# Tuning a minibinder against a DUF6883 domain

The target is a DUF6883 domain-containing protein, and the sequence shown may be just one domain of it. Its site spans strands, neighboring helices and loops, mixing positively charged side chains with hydrophobic ones.

Target sequence: MPNFNKATIDPRKLTDYALNPNHPVGGNKAKVFESALGYNQSNASQLMEQIQKNLANTSATLGKADQYGQRYTVDMLIKGPNGKTATVRTGWIIKSGSNTPEMTTLFVK

Starting binder: DEEEDEEEMDFLMNFASNTRDDVKEYLREEGFRGKVKKYFKEIEDVFYRMVKAYKDKDLSEMEDLMTEFDELVDELISQ

Backbone model:
């Protein structure tokens, strides 16, 4: 993935949605992240660090390009604080006119 | 190896199905408006393409469709 060292993650995408067990839709993700890896709102920063570190060591797959930009997926093997290991797919976009990847989504595979 | 692929496909199919149901309930409470209707139609299209990929035992296609599905859900929720 181009400029992976400049990649950004909005922390609210984790704390307010993907790791929020009370979110009416994101709660499904929160259950899976906690049961599979032991990540939740209290340790969201640790998951972000794992994702950032894995970008340097993991090959990206080219995704769809459209008027919004060029997409990539990065599948990461993550060992969580509960001692379990799972593959996390992370989705990224380099928006048209930008050179910085932004995370669009994440889920446990 | 083939058993691992089938387990992953079952997981993805169940996860997408549960998420689709939760999105429907979310929309009943919030109402169907403009862009939200468009995103939901795209989510449904991708979901049924996942069902086809599941029947075809095409894990790679399911993973790609799950990525597209999840991006659409995130976009809908951000409206």
């Amino acid at each position: 993935m181009p400029n992976f060292n400049k990649a950004t993650i909005d922390p609210r995408k984790l704390t307010d949605y993907a790791l929020n067990p009370n979110h009416p839709v994101g709660g499904n993700k929160a259950k899976v992240f906690e049961s599979a890896l032991g990540y939740n709102q209290s340790n969201a920063s640790q998951l972000m660090e794992q994702i950032q570190k894995n970008l340097a060591n993991t090959s990206a797959t080219l995704g769809k390009a459209d008027q919004y930009g060029q997409r990539y997926t990065v599948d990461m093997l993550i060992k969580g604080p509960n001692g379990k290991t799972a593959t996390v797919r992370t989705g990224w976009i380099i928006k048209s006119g930008s050179n910085t990847p932004e995370m669009t989504t994440l889920f446990v595979k | 190896d083939e058993e691992e692929d089938e387990e992953e496909m079952d997981f993805l199919m169940n996860f997408a199905s549960n998420t689709r149901d939760d999105v429907k309930e979310y929309l009943r409470e919030e109402g169907f408006r403009g862009k939200v209707k468009k995103y939901f139609k795209e989510i449904e299209d991708v979901f049924y393409r996942m069902v086809k990929a599941y029947k075809d035992k095409d894990l790679s296609e399911m993973e790609d469709l799950m990525t597209e599905f999840d991006e659409l859900v995130d976009e809908l929720i951000s409206q």

The binder has 79 residues and meets the target through helices 1 and 3. All structures here are modeled, so read every effect on binding as a prediction rather than a measurement. Each variant is built on, and compared with, the best so far, called the working design.

## F47Y

Problem: Is the binder predicted to bind the target better with F47Y?

Solution: Yes, better. The mutation adds a hydroxyl in helix 2, where neither ring steadily touches the target. Elsewhere, binder D22 gains packing on target V25, while binder E8 and F11 lose contacts with target K109. These shifts do not clearly explain the gain. Y47 joins the working design.

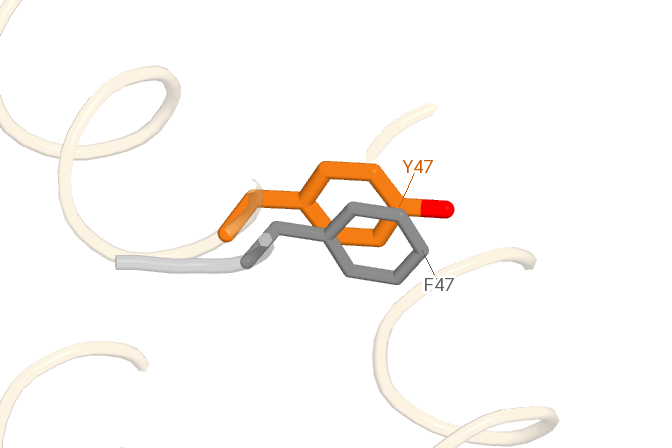
F47Y, with the old side chain gray and the new one orange; target residues, blue in these close-ups, are too distant to appear. Each close-up shows one of several predicted models, with close polar atoms joined by dashes; the discussion ignores those that don't recur across predictions.

## M50L and M66Q

Problem: Relative to the working design, is this variant a tighter or a looser binder in the model?

Solution: Looser, so it is set aside. Binder M66 in helix 3 packs against target F107, and the polar glutamine gives up that contact. Uncovering an aromatic ring is a plausible cost, although M50L, out of contact in helix 2, may also contribute.

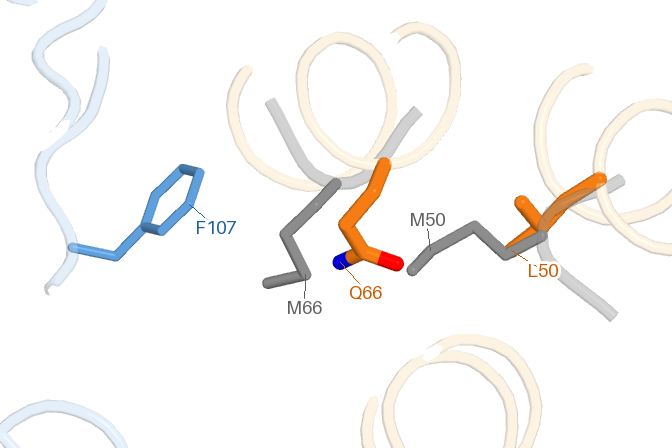
M66Q and M50L, shown with target F107.

## D64S and V73A

Problem: What do D64S and V73A do to the predicted interaction?

Solution: They loosen it greatly, leaving no reliable bound arrangement. In helix 3, binder D64 forms a salt bridge with target R89, and binder V73 grazes target Y17 and V25. Serine removes the charge and alanine trims the hydrophobic bulk. Either could matter, and neither is kept.

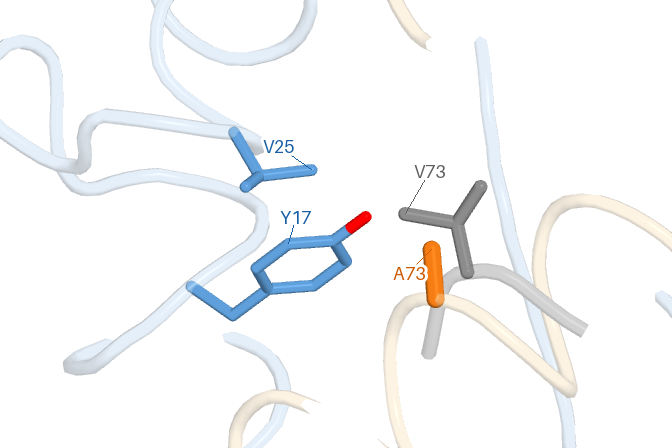
V73A, shown with target Y17 and V25.

## F11L and E71N

Problem: Does the modeled binder hold the target better with F11L and E71N?

Solution: No, far worse, and its placement becomes uncertain. Binder F11 in helix 1 rests on target V32, while E71 in helix 3 pairs with target R71 and packs on T104. A smaller hydrophobe and a shorter, neutral amide may weaken both helices' grip at once. Both are discarded.

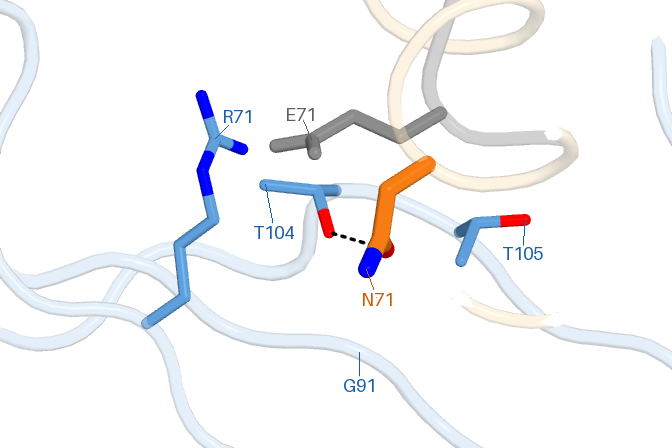
E71N, shown with target R71, G91, T104 and T105.

## E8R, F40Y and S78E

Problem: Is this variant expected to bind more tightly or more loosely than the working design?

Solution: More loosely, despite new contacts. Binder E8 only brushes target K109, whereas R8 packs on it and hydrogen-bonds to its backbone. Binder position 78, previously free, gains a salt bridge to target K13, and position 40 stays out of contact. Placing arginine beside lysine may carry an electrostatic cost, but the cause is unresolved. None is retained.

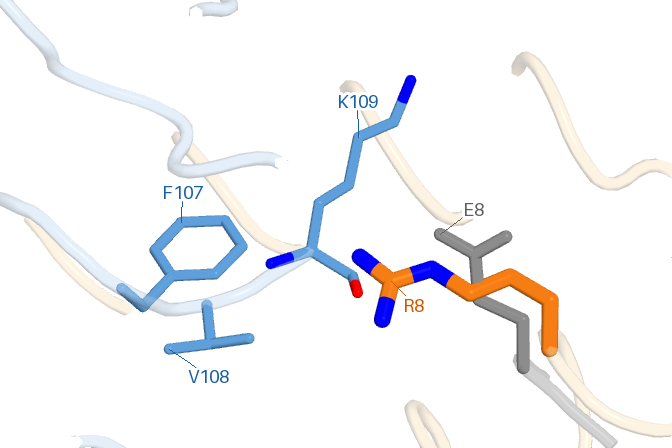
E8R, shown with target F107, V108 and K109.

## E29K and D70S

Problem: How do E29K and D70S affect the computed interaction?

Solution: They tighten it greatly, and both are carried forward. Binder D70 in helix 3 forms a salt bridge with target K29. Serine hydrogen-bonds to that lysine instead, keeps the contacts with target T105 and F107, and adds a backbone hydrogen bond with T105. A small, neutral group may be easier to bury here than a carboxylate. The binder's own position 29 makes no steady contact, but its charge reversal could share the credit.

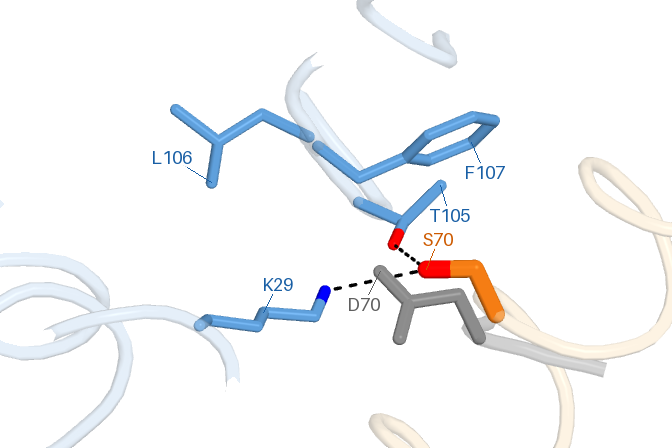
D70S, shown with target K29, T105, L106 and F107.

## T67L

Problem: Does T67L improve predicted binding?

Solution: No, it worsens it, and threonine stays. Binder T67 in helix 3 packs on target T73 and R89 and hydrogen-bonds to R89. Leucine extends the packing to target F107 but cannot make that bond. In this design, the trade appears unfavorable.

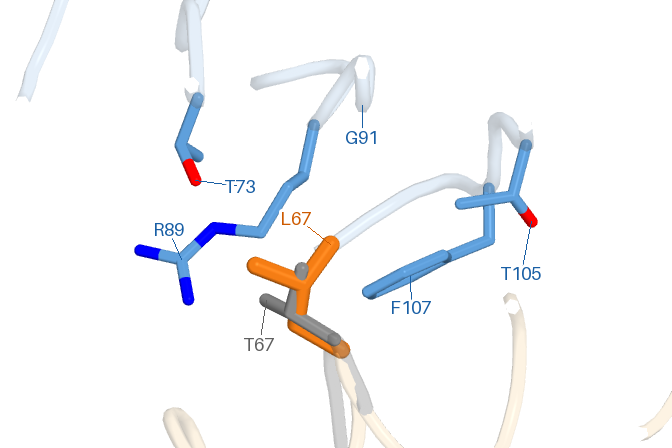
T67L, shown with target T73, R89, G91, T105 and F107.

## I77V

Problem: Against the working design, is the I77V variant modeled as tighter or looser?

Solution: Tighter, and V77 is adopted. Both side chains, near the end of helix 3, nestle against target Y17, H23 and V25. Valine is one carbon smaller and may let the helix settle more comfortably, consistent with a new hydrogen bond from binder E71 to target T104.

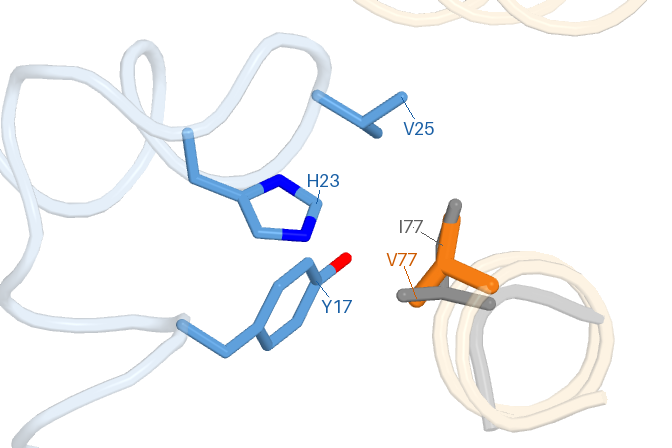
I77V, shown with target Y17, H23 and V25.

## T19H

Problem: What does T19H do to the interaction in the model?

Solution: It loosens it, so T19 remains. Histidine preserves this helix 1 position's hydrogen bond to target N28 and adds packing on V25, N28 and K29. However, binder E8 loses its packing on target K109, hinting that the bulkier ring nudges the helix aside.

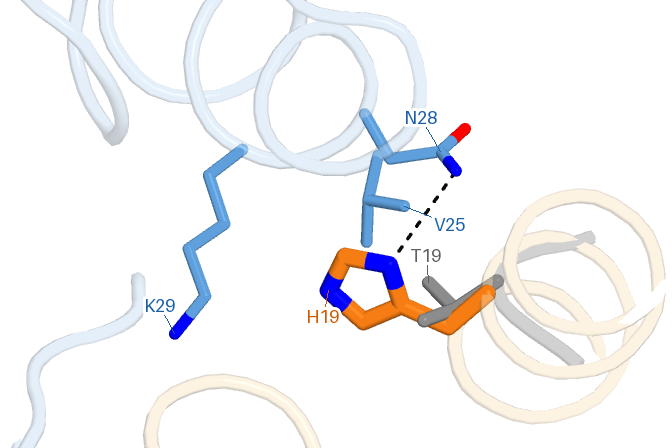
T19H, shown with target V25, N28 and K29.

## D1N, M66Q and T67L

Problem: Is binding expected to be better with these mutations together?

Solution: No, far worse, and the set is dropped. Binder position 1 lies out of contact. Q66 still touches target F107, though with a polar group, and L67 gains target T73 while giving up the hydrogen bond to R89. Binder E8, F11 and E63 all lose packing on target K109, suggesting a wider disturbance.

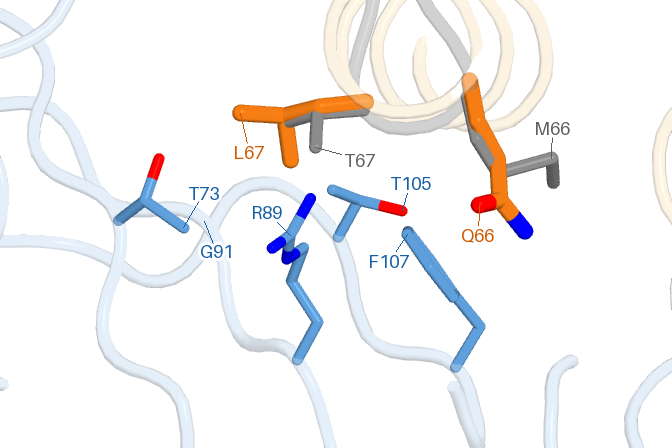
T67L and M66Q, shown with target T73, R89, G91, T105 and F107.

## V36I

Problem: Is the V36I variant a tighter or a looser binder by prediction?

Solution: Neither; it roughly matches the working design, which stays unchanged. This conservative swap in helix 2 makes no steady target contact before or after.

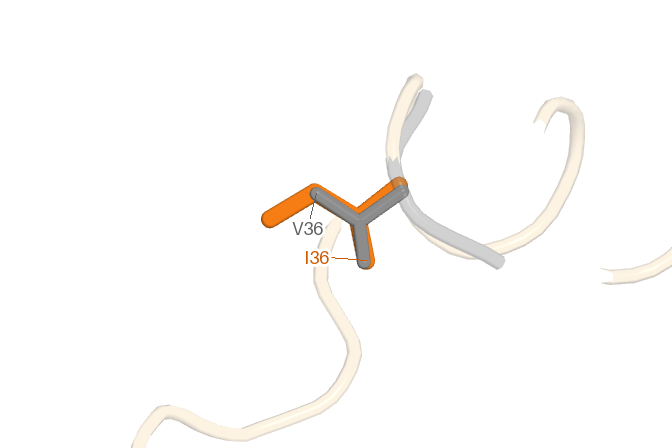
V36I, with no target residue near enough to draw.

## D1N, F15Q and T67L

Problem: What does this combination do to the modeled interaction?

Solution: It tightens it, and all three mutations are kept. In helix 1, binder F15 packs on target N28, K29 and V32. Glutamine retains V32 and hydrogen-bonds to the backbone of target V108, while binder F11 gains V108 and binder N18 engages target N28. L67 trades the R89 hydrogen bond for added packing on target T73 and F107, and N1 stays out of contact.

Since T67L alone hurt the earlier design, its value may depend on its surroundings. F15Q is an appealing explanation, but no variant isolates it.

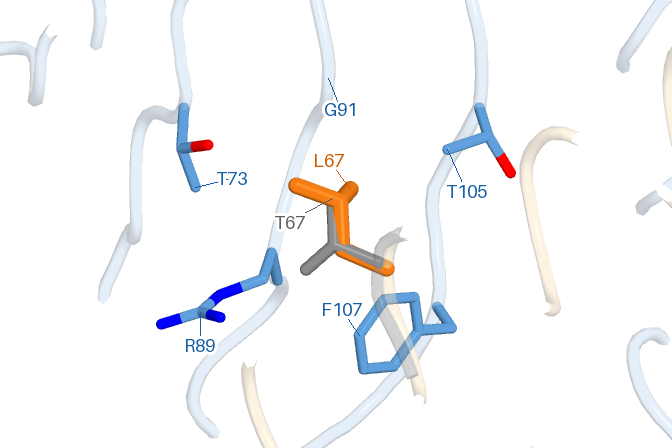
T67L, shown with target T73, R89, G91, T105 and F107.

## M66I and L67M

Problem: Does the binder fare better with M66I and L67M in predicted binding?

Solution: No, far worse, so both are rejected. M67 touches the same target residues as leucine, but I66 leaves target F107 and only grazes R89. Binder F11 also loses target V32 and V108. Branched isoleucine may lack methionine's flexible reach, so hydrophobicity alone seems insufficient.

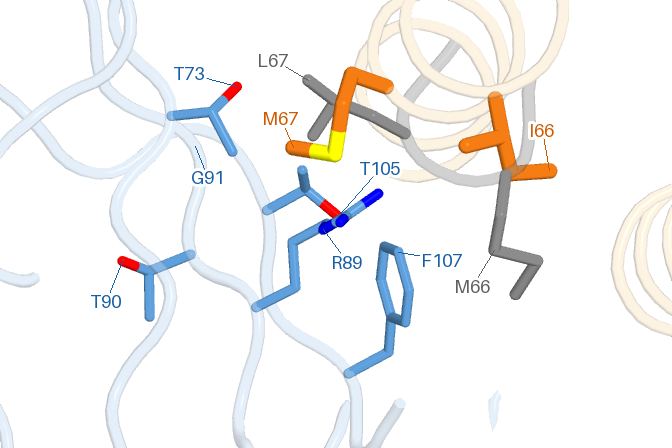
L67M and M66I, shown with target T73, R89, T90, G91, T105 and F107.

## S17T

Problem: Compared with the working design, is S17T computed to bind more tightly or more loosely?

Solution: Neither, and S17 stays. Both residues at this helix 1 position lack steady target contact. A salt bridge appears between binder D64 and target R89 without notable benefit.

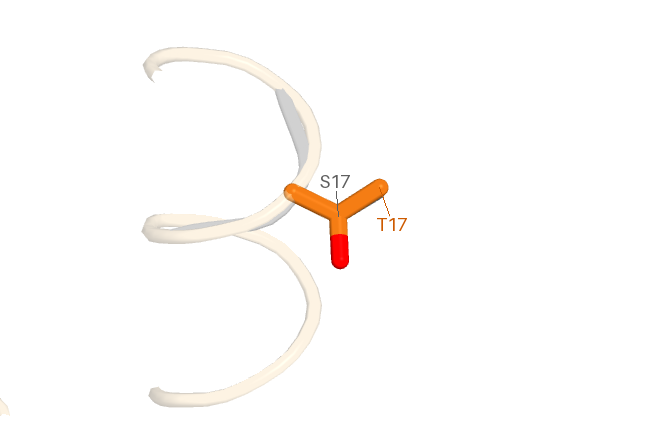
S17T, with no target residue close enough to show.

## E8R, F11Y and M66L

Problem: What is the expected effect of these mutations on the interaction?

Solution: They loosen it greatly and are not kept. Binder R8 cannot keep glutamate's salt bridge to target K109. F11 packs on target V32, V108 and K109, whereas tyrosine merely skims V108, perhaps because its hydroxyl fits poorly. L66 still reaches target F107, but binder L12 and Q15 lose contacts, suggesting that helix 1 slips.

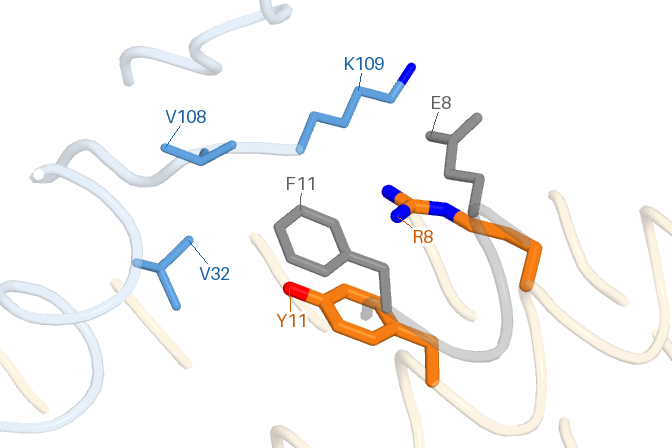
F11Y and E8R, shown with target V32, V108 and K109.

## Q15E, E71S and D74S

Problem: Does the model show better binding with Q15E, E71S and D74S?

Solution: No, far worse, with no dependable complex. Binder E71 and D74 form salt bridges with target R71 and K13 and hydrogen bonds with T104, T105 and Y17. Serines remove both charges, while E15 lacks the amide that can donate a hydrogen bond to target V108's backbone. Any of these losses could contribute, and the working design stands.

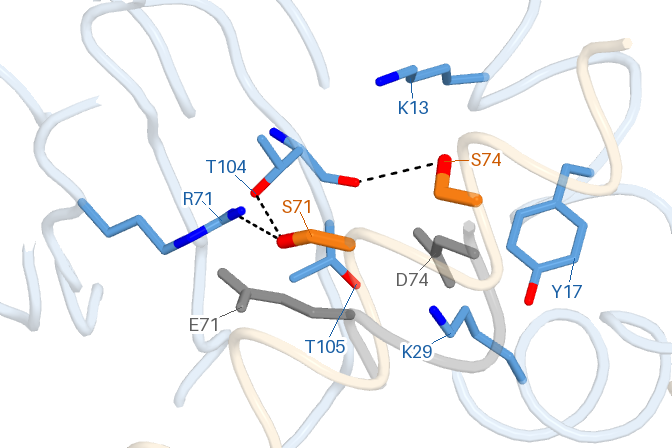
D74S and E71S, shown with target K13, Y17, K29, R71, T104 and T105.

## The final design

The best design carries D1N, F15Q, E29K, F47Y, T67L, D70S and I77V. It is predicted to bind far better than the start, through a confidently modeled interface.

Final binder: NEEEDEEEMDFLMNQASNTRDDVKEYLRKEGFRGKVKKYFKEIEDVYYRMVKAYKDKDLSEMEDLMLEFSELVDELVSQ

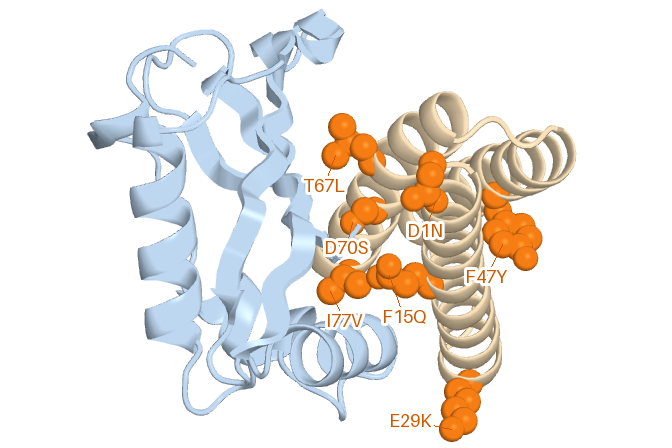
The final complex, with the target pale blue, the binder pale orange and side chains that differ from the start as orange spheres.

## What this target wants

The predictions favor hydrophobic packing framed by acidic side chains. On the binder, M66 covers target F107, F11 rests on target V32 and V108, and a compact V77 fits against target Y17, H23 and V25. Binder E71 and D74 pair with target R71 and K13, while E8 and E63 meet target K109.

Small, neutral S70 appears to suit target K29 and T105, and Q15 offers a hydrogen bond to the target backbone, though both arrived with other mutations. L67 is favored only in combination, and Y47 helps without touching the target.

The models argue against histidine at binder position 19. Less directly, they discourage replacing M66 or F11, putting arginine at 8, stripping the acids at 64, 71 and 74, or shrinking V73. Extra contacts alone do not ensure tighter predicted binding.